User: The target is a pyridoxamine 5'-phosphate oxidase family protein from Pseudomonadota.

Its sequence is: MKVESQQNHDLTQLSKLIENIPVCMLSSIDASGALVSRPMAPLEMTYDGAIWFFTDLNSGKVGHLECANLSFVSESNGTYVSISGAAEICQDQVHVENLWTPFARPWFPDGPQSNNIGLLKFLPNAAEYWDAPHSKLVRIFAVAASVIASKPVGMGDHDTLTSLTKPVQNSIDRQII

The starting design, a 63-residue minibinder, is: ETFKEHVREAVDEILAEESPEEALAQLEAMEIVYGPEESSPEQYAISQAEIKRGKQIVKELQQ

In silico complex, binder last:
Amino acid sequence: MKVESQQNHDLTQLSKLIENIPVCMLSSIDASGALVSRPMAPLEMTYDGAIWFFTDLNSGKVGHLECANLSFVSESNGTYVSISGAAEICQDQVHVENLWTPFARPWFPDGPQSNNIGLLKFLPNAAEYWDAPHSKLVRIFAVAASVIASKPVGMGDHDTLTSLTKPVQNSIDRQII
Amino acid sequence: ETFKEHVREAVDEILAEESPEEALAQLEAMEIVYGPEESSPEQYAISQAEIKRGKQIVKELQQ
């Protein structure tokens, strides 16, 4: 995965955990209300922490992704990463061209100009990992709802990035595995 | 160009341009992400055969 310099330390830490993991599982809620998962190959992690994928616009498998999760596993490192967030479908031709790889051509035969190619943008709002060598759960960050729901409202919002970057010893789940 | 030729070209480009470790990682991702839901049964069989061929070449290079 291509990884840009991240906007803060927490996203930088996340990027280092996942940048060499070639496949993740995307979990989402389908039209029937069922929780479903599929393998995805991450292409890029941009400055804002967004994780980008190619998607087939005709598949119908990715609709409303207001509540989504990415799961990354590194068996060699004993690391398990859970990233909660939201995803959206983007049709940005310049970005498709920038991310284009010949390895996708069999499934997108007209290259970046294929009518069925689009981008899935996943924006993280919380990240955790299990460090099996050290037997602990580490919460990297969580984003306040006001940051997730809209653009920043003035510069007086004190909970926006501090909840992402503060050293909070927060175990959302104290279950030891 | 056939679907098989496209897959073979993609695999061969990975083998030519990447280190053995990176090539293996990309071939494994390709194998998983472009699974049976992304292809007809015939296309799936073709892609899996070509990817397996590429992975075997990588294993021989890592001796």
């Amino acid at each position: 995965m291509k990884v840009e310099s991240q906007q803060n330390h927490d996203l930088t830490q996340l990027s280092k955990l996942i940048e060499n993991i070639p496949v993740c599982m995307l979990s989402s809620i389908d039209a029937s209300g069922a929780l479903v998962s599929r393998p995805m190959a991450p292409l890029e992690m941009t400055y804002d922490g967004a994780i980008w994928f190619f998607t087939d616009l005709n598949s119908g498998k990715v609709g409303h992704l207001e509540c989504a999760n990415l799961s990354f596993v590194s068996e060699s490192n004993g690391t398990y990463v859970s990233i909660s967030g939201a995803a959206e479908i983007c049709q940005d031709q310049v970005h498709v061209e920038n991310l284009w790889t010949p390895f996708a051509r069999p499934w997108f035969p007209d290259g970046p100009q294929s009518n069925n190619i689009g981008l899935l943008k996943f924006l993280p709002n919380a990240a955790e990992y299990w460090d099996a060598p050290h037997s602990k759960l580490v919460r990297i960050f969580a984003v306040a709802a006001s940051v997730i729901a809209s653009k920043p409202v003035g510069m007086g919002d004190h909970d926006t990035l501090t909840s992402l970057t503060k050293p909070v010893q927060n175990s959302i789940d104290r279950q030891i595995i | 160009e056939t679907f098989k030729e496209h897959v073979r070209e993609a695999v061969d480009e990975i083998l030519a341009e990447e280190s053995p470790e990176e090539a293996l990682a990309q071939l494994e991702a390709m194998e998983i992400v472009y699974g049976p839901e992304e292809s007809s049964p015939e296309q799936y069989a073709i892609s899996q055969a070509e990817i397996k061929r590429g992975k075997q070449i990588v294993k021989e290079l890592q001796q």

What does the site look like?

Model: A helical stretch of the target presents Pro102, Phe103, Arg105, Pro106 and Trp107. Strands contribute Pro39, Met40 and Phe54, while loops add Pro22, Val23, Lys61 and Pro109. The binder has three helices. Every structure and outcome here is a computational prediction, not an experimental measurement.

User: How does a candidate with the binder replacements M30L, Y34F and E50M fare?

Model: Predicted binding is much stronger, and it becomes the current lead. In binder helix 2, Leu30 rests against target Phe103 and Trp107, which methionine only grazes. Phe34 keeps tyrosine's contact with target Trp107, while Met50 in helix 3 has no stable partner. Binder Gln26 gains a hydrogen bond to target Thr101, though Glu38 loses its salt bridge to target Lys61. Closer nonpolar packing may explain the gain, but no single replacement can be credited.

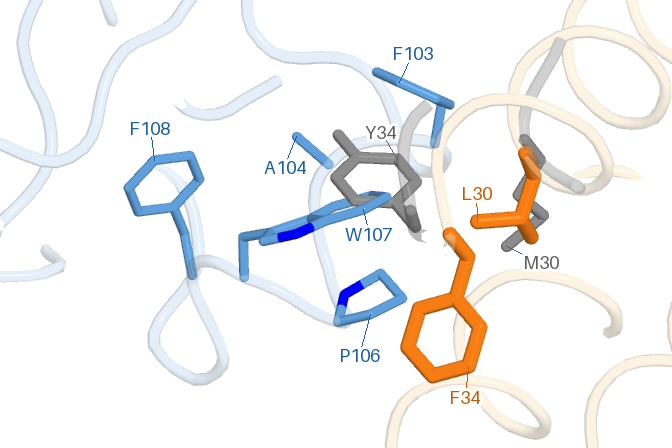
M30L and Y34F near target Phe103 and Trp107, with old side chains gray, new ones orange and target residues blue. In every panel, a dashed line is a polar contact in that particular model; the text goes by what most predictions agree on, which may be fewer bonds.

User: What about adding E28R and E38L?

Model: Predicted affinity falls sharply. Arg28 in helix 2 makes fuller contact with target Pro22, but Leu38 in the binder's loop gives up glutamate's hydrogen bond and packing with target Trp107. Leucine's side chain cannot hydrogen-bond, which may contribute to the loss.

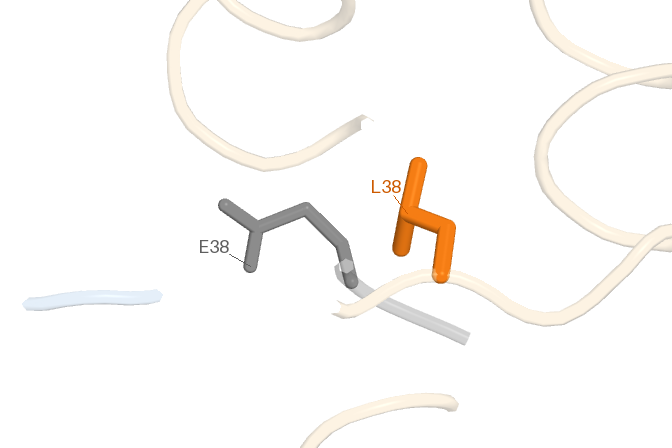
E38L, with the old binder overlaid on the new pose and no target residue near enough to draw.

User: And Q26D with F34M?

Model: The pair is predicted to be very harmful, and the binder cannot be placed reliably. In the current lead, Gln26 hydrogen-bonds to target Thr101 and the Phe103 backbone, while Phe34 lies against target Trp107. Aspartate may be too short for those bonds, and methionine lacks a flat ring.

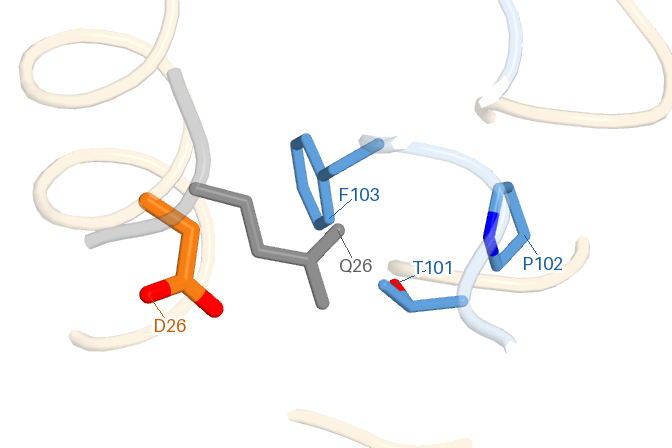
Q26D beside target Thr101, Pro102 and Phe103.

User: What if those positions take Q26M and F34Y?

Model: Predicted binding is far weaker, again without a dependable pose. Methionine lacks the amide that binder Gln26 uses for hydrogen bonding, and tyrosine returns a hydroxyl to position 34. Either could matter.

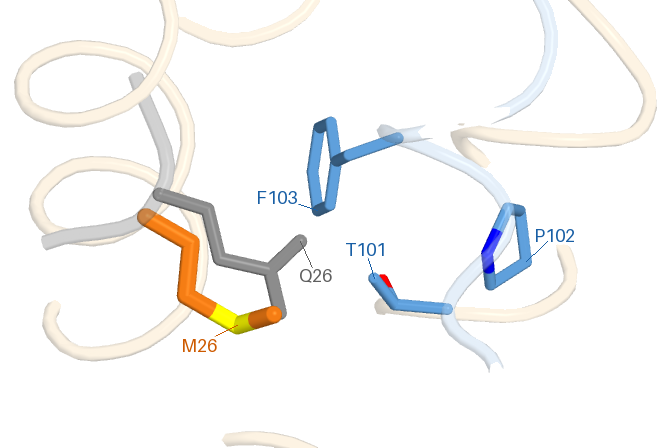
Q26M beside target Thr101, Pro102 and Phe103.

User: How do H6F, A10S and Q62K do?

Model: They are computed to be strongly unfavorable. The binder shifts, and position 6 in helix 1 trades target Pro109 for Arg105. Binder Ala10 sits against target Arg105 and Pro106, whereas Ser10 only brushes target Phe103. Position 62 has no lasting contact either way. The salt bridge from binder Glu13 to target Arg105 also goes, so helix 1 may be less well seated.

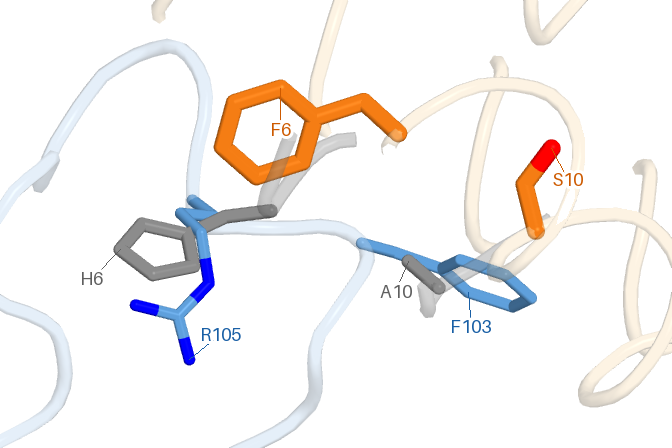
A10S and H6F near target Phe103 and Arg105, with the old binder overlaid on the new pose.

User: What do E17H and V33T do?

Model: Predicted affinity falls. Binder Val33 touches target Val23, Pro39, Met40, Phe103 and Trp107, and threonine keeps only Pro39 and Trp107. It has valine's shape, but its hydroxyl probably suits this nonpolar patch poorly. In the binder's loop, His17 loses a faint contact with target Pro102.

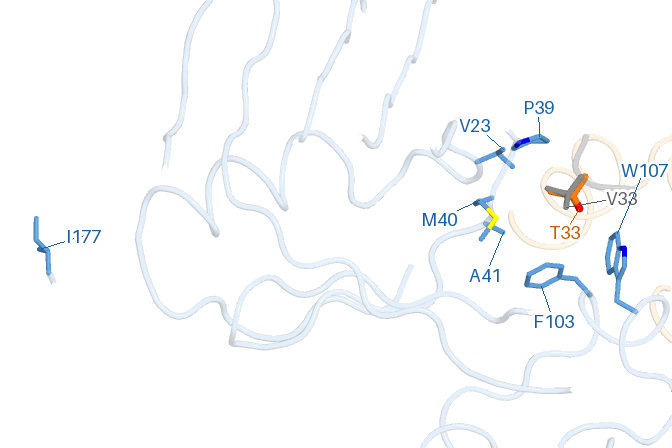
V33T among target Val23, Pro39, Met40, Phe103 and Trp107.

User: What happens with E13R, I14V and F34Y?

Model: They are predicted to destabilize the complex greatly, leaving the new contacts uncertain. In the current lead, Glu13 pairs with target Arg105, so arginine could turn attraction into repulsion. Valine shortens a side chain touching target Pro102, and tyrosine adds polarity near target Trp107.

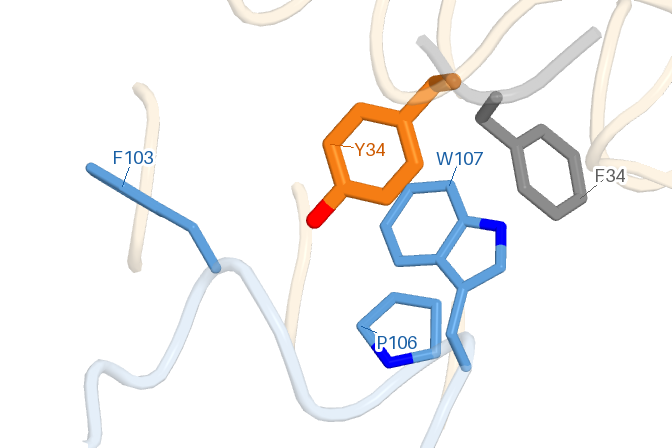
F34Y near target Phe103, Pro106 and Trp107.

User: And H6F with E31W?

Model: Predicted affinity rises, and this candidate becomes the current lead. Binder Trp31 reaches target Trp107, whereas glutamate has no stable contact. Phe6 keeps histidine's contact with target Pro109 and adds Arg105. The pose shifts: binder Glu9 forms a salt bridge with target Arg105, and Ala10 moves from target Arg105 and Pro106 to Phe103. Added aromatic surface plausibly helps, though H6F also appears in an unfavorable candidate and neither replacement is tested alone.

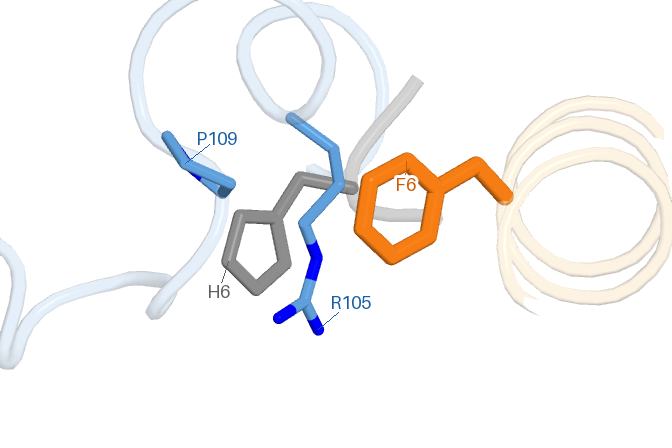
H6F near target Arg105 and Pro109, with the old binder overlaid on the new pose.

User: From there, what about L27E and E37D?

Model: Predicted binding is much weaker, and no trustworthy pose emerges. Binder Leu27 lies against target Phe103, where a charge is probably costly to bury. Aspartate also shortens the binder loop side chain that pairs with target Lys61.

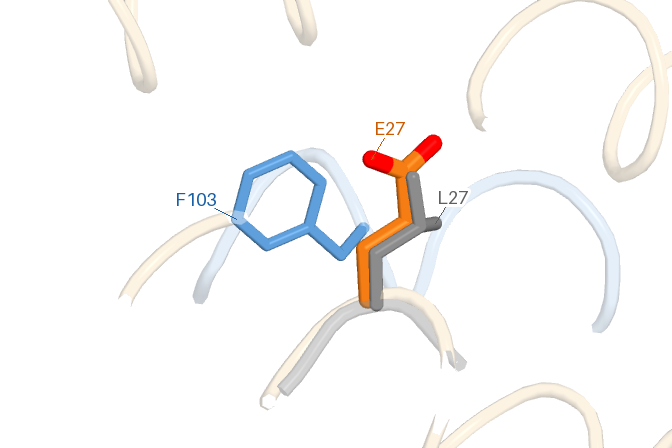
L27E beside target Phe103.

User: And A29M with E37D?

Model: This pair is computed to be highly unfavorable. Binder Met29 keeps alanine's contact with target Pro22 and adds Val23, while Asp37 retains the salt bridge to target Lys61. However, binder Ala25 and Ile32 lose their contacts with target Pro22 and Val23, respectively. The longer methionine may displace its neighbors, although a cost from E37D cannot be excluded.

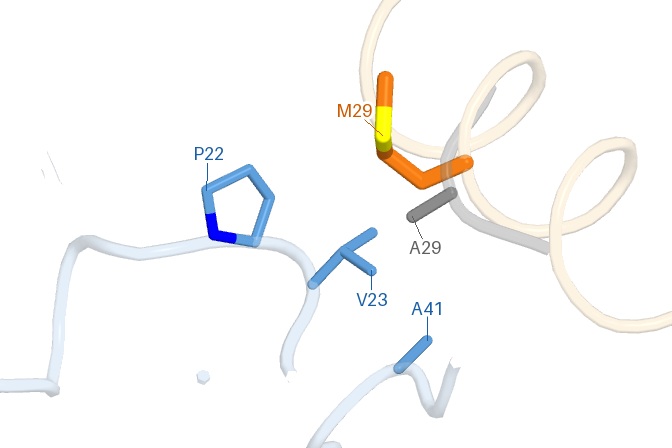
A29M near target Pro22, Val23 and Ala41.

User: How about E9D and L30F?

Model: They are predicted to be harmless but bring no clear gain, so the current lead stays. Binder Phe30 keeps target Phe103 and Ala104, loses Ala41, and adds Leu43, Phe54 and Thr101. The shorter Asp9 still touches target Pro102 but loses the salt bridge to Arg105. These effects may cancel, or both may be small.

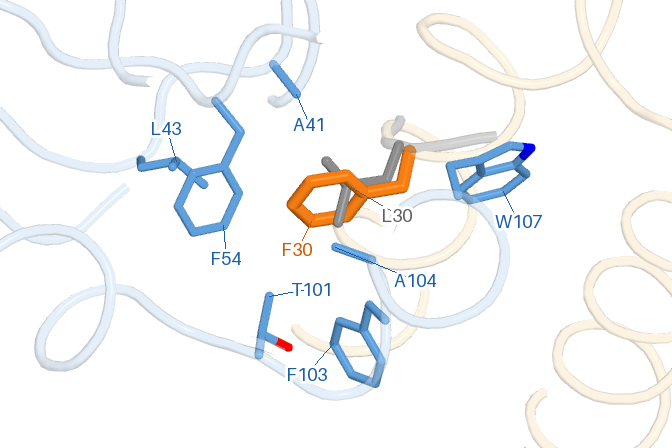
L30F among target Ala41, Leu43, Phe54, Thr101 and Phe103.

User: What comes of E13K and F34Y?

Model: Predicted affinity is essentially unchanged, and neither is carried forward. Binder Lys13 touches target Pro102 and Phe103 as glutamate does, suggesting that its carbon chain matters more than its charge in this pose. Binder Tyr34 keeps target Trp107 and Phe108, exchanging packing against Phe54 and Thr55 for a hydrogen bond to the Phe54 backbone. That bond may offset the cost of burying a hydroxyl.

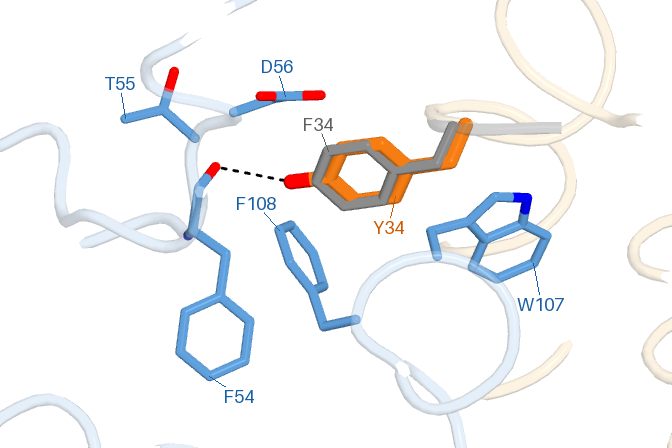
F34Y among target Phe54, Thr55, Trp107 and Phe108.

User: And A10V with Q43L?

Model: Predicted affinity falls steeply. Binder Val10 touches target Phe103 as alanine does. In helix 3, Leu43 stays against target Pro106 but cannot make glutamine's hydrogen bond to its backbone. Binder Phe6 and Ser47 also lose target Pro109 and Trp107, respectively. The missing bond, extra bulk at position 10, or both could be responsible.

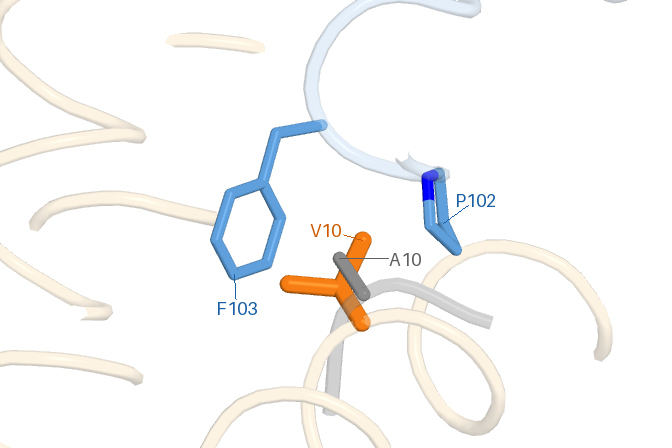
A10V beside target Pro102 and Phe103.

User: What about E22S and Q43F?

Model: The combination is predicted to be very harmful. Binder Ser22 loses only a glancing contact with target Asn20. Phe43 touches target Pro106 without the backbone hydrogen bond, and binder Ser39 loses its bond to target Trp107. Two different nonpolar replacements now accompany large losses, suggesting that the amide of binder Gln43 matters.

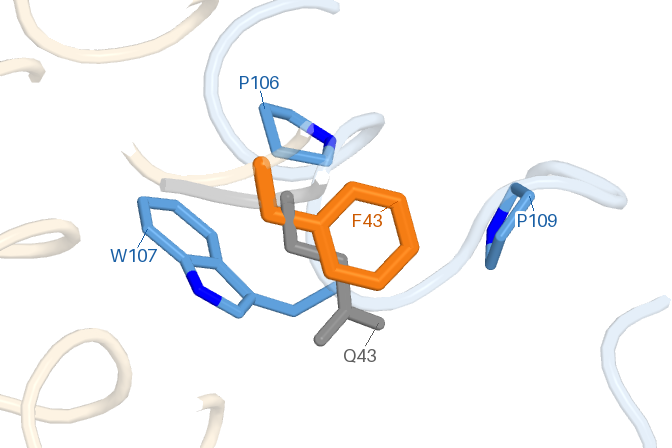
Q43F near target Pro106, Trp107 and Pro109.

User: How does a candidate with E9W, I14L and F34V fare?

Model: It is computed to be strongly unfavorable, and its placement is unresolved. Tryptophan removes the charge paired with target Arg105, and leucine reshapes a side chain touching target Phe103. Valine is probably too small to span target Phe54, Thr55, Trp107 and Phe108 as binder Phe34 does.

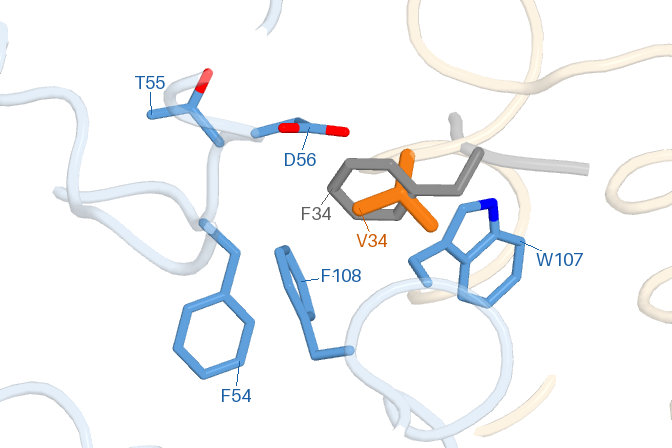
F34V among target Phe54, Thr55, Trp107 and Phe108.

User: And I14Q, A25G and F34Y?

Model: Predicted binding is far weaker, with no reliable pose to inspect. Glutamine puts a polar group where binder Ile14 meets target Phe103. Glycine removes the methyl touching target Pro22 and may loosen helix 2. Since F34Y is tolerated alongside E13K, the other two are likelier causes.

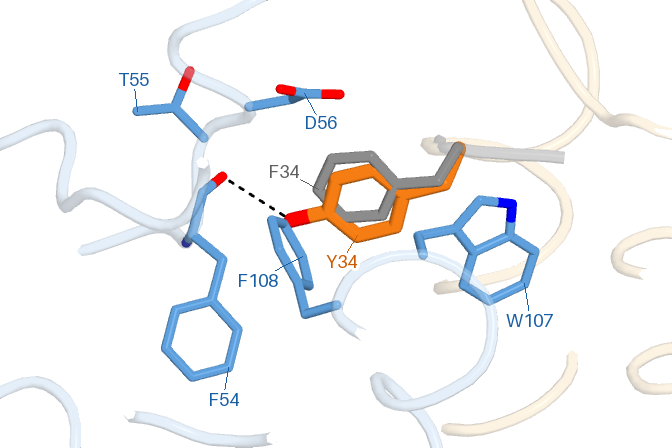
F34Y near target Phe54, Asp56 and Trp107.

User: What about F6L with F34Y?

Model: Together they are predicted to destabilize the complex severely. Binder Leu6 keeps target Arg105 but loses Pro109, while Tyr34 again trades some packing for a bond to the target's Phe54 backbone. Comparison with the E13K candidate points toward the lost ring at position 6, without isolating it.

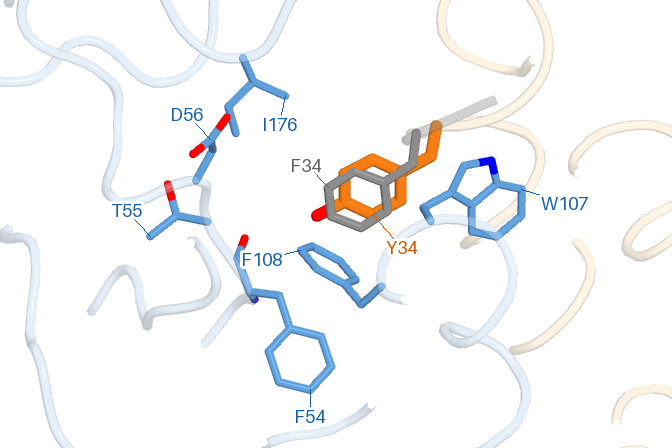
F34Y near target Phe54, Trp107, Phe108 and Ile176.

User: Which design is best overall?

Model: The current lead, carrying H6F, M30L, E31W, Y34F and E50M. Its predicted binding is much stronger than the starting design's, and its interface is modelled with confidence.

Its sequence is: ETFKEFVREAVDEILAEESPEEALAQLEALWIVFGPEESSPEQYAISQAMIKRGKQIVKELQQ

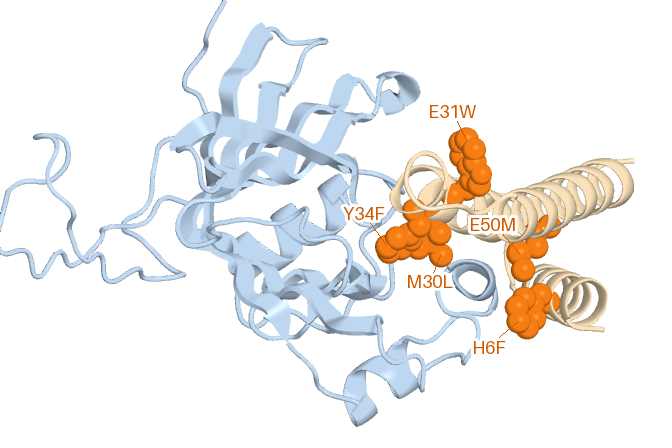
The whole final complex, with the target pale blue, the binder pale orange and side chains that differ from the start as orange spheres.

User: What does this target want from a binder?

Model: The predictions favor nonpolar coverage of target Phe103 and Trp107. Binder Ala10, Ile14, Leu27 and Leu30 surround the former, and the aromatic Trp31 and Phe34 meet the latter. They also favor a ring at binder position 6 against target Arg105 and Pro109, valine at 33 against target Pro39 and Met40, and small alanines at 25 and 29 beside target Pro22.

The favored polar side chains have specific partners: binder Gln43 bonds to the target's Pro106 backbone and Ser39 to target Trp107, while Glu9 and Glu37 pair with target Arg105 and Lys61.

The predictions argue against polar groups at binder positions 14, 27 and 33, extra bulk at 10 and 29, losing the rings at 6 and 34, and nonpolar side chains at 38 and 43. Phenylalanine at 30 and tyrosine at 34 are each tolerated in one pairing, without a gain. Because every candidate combines replacements, these preferences for individual positions remain inferences.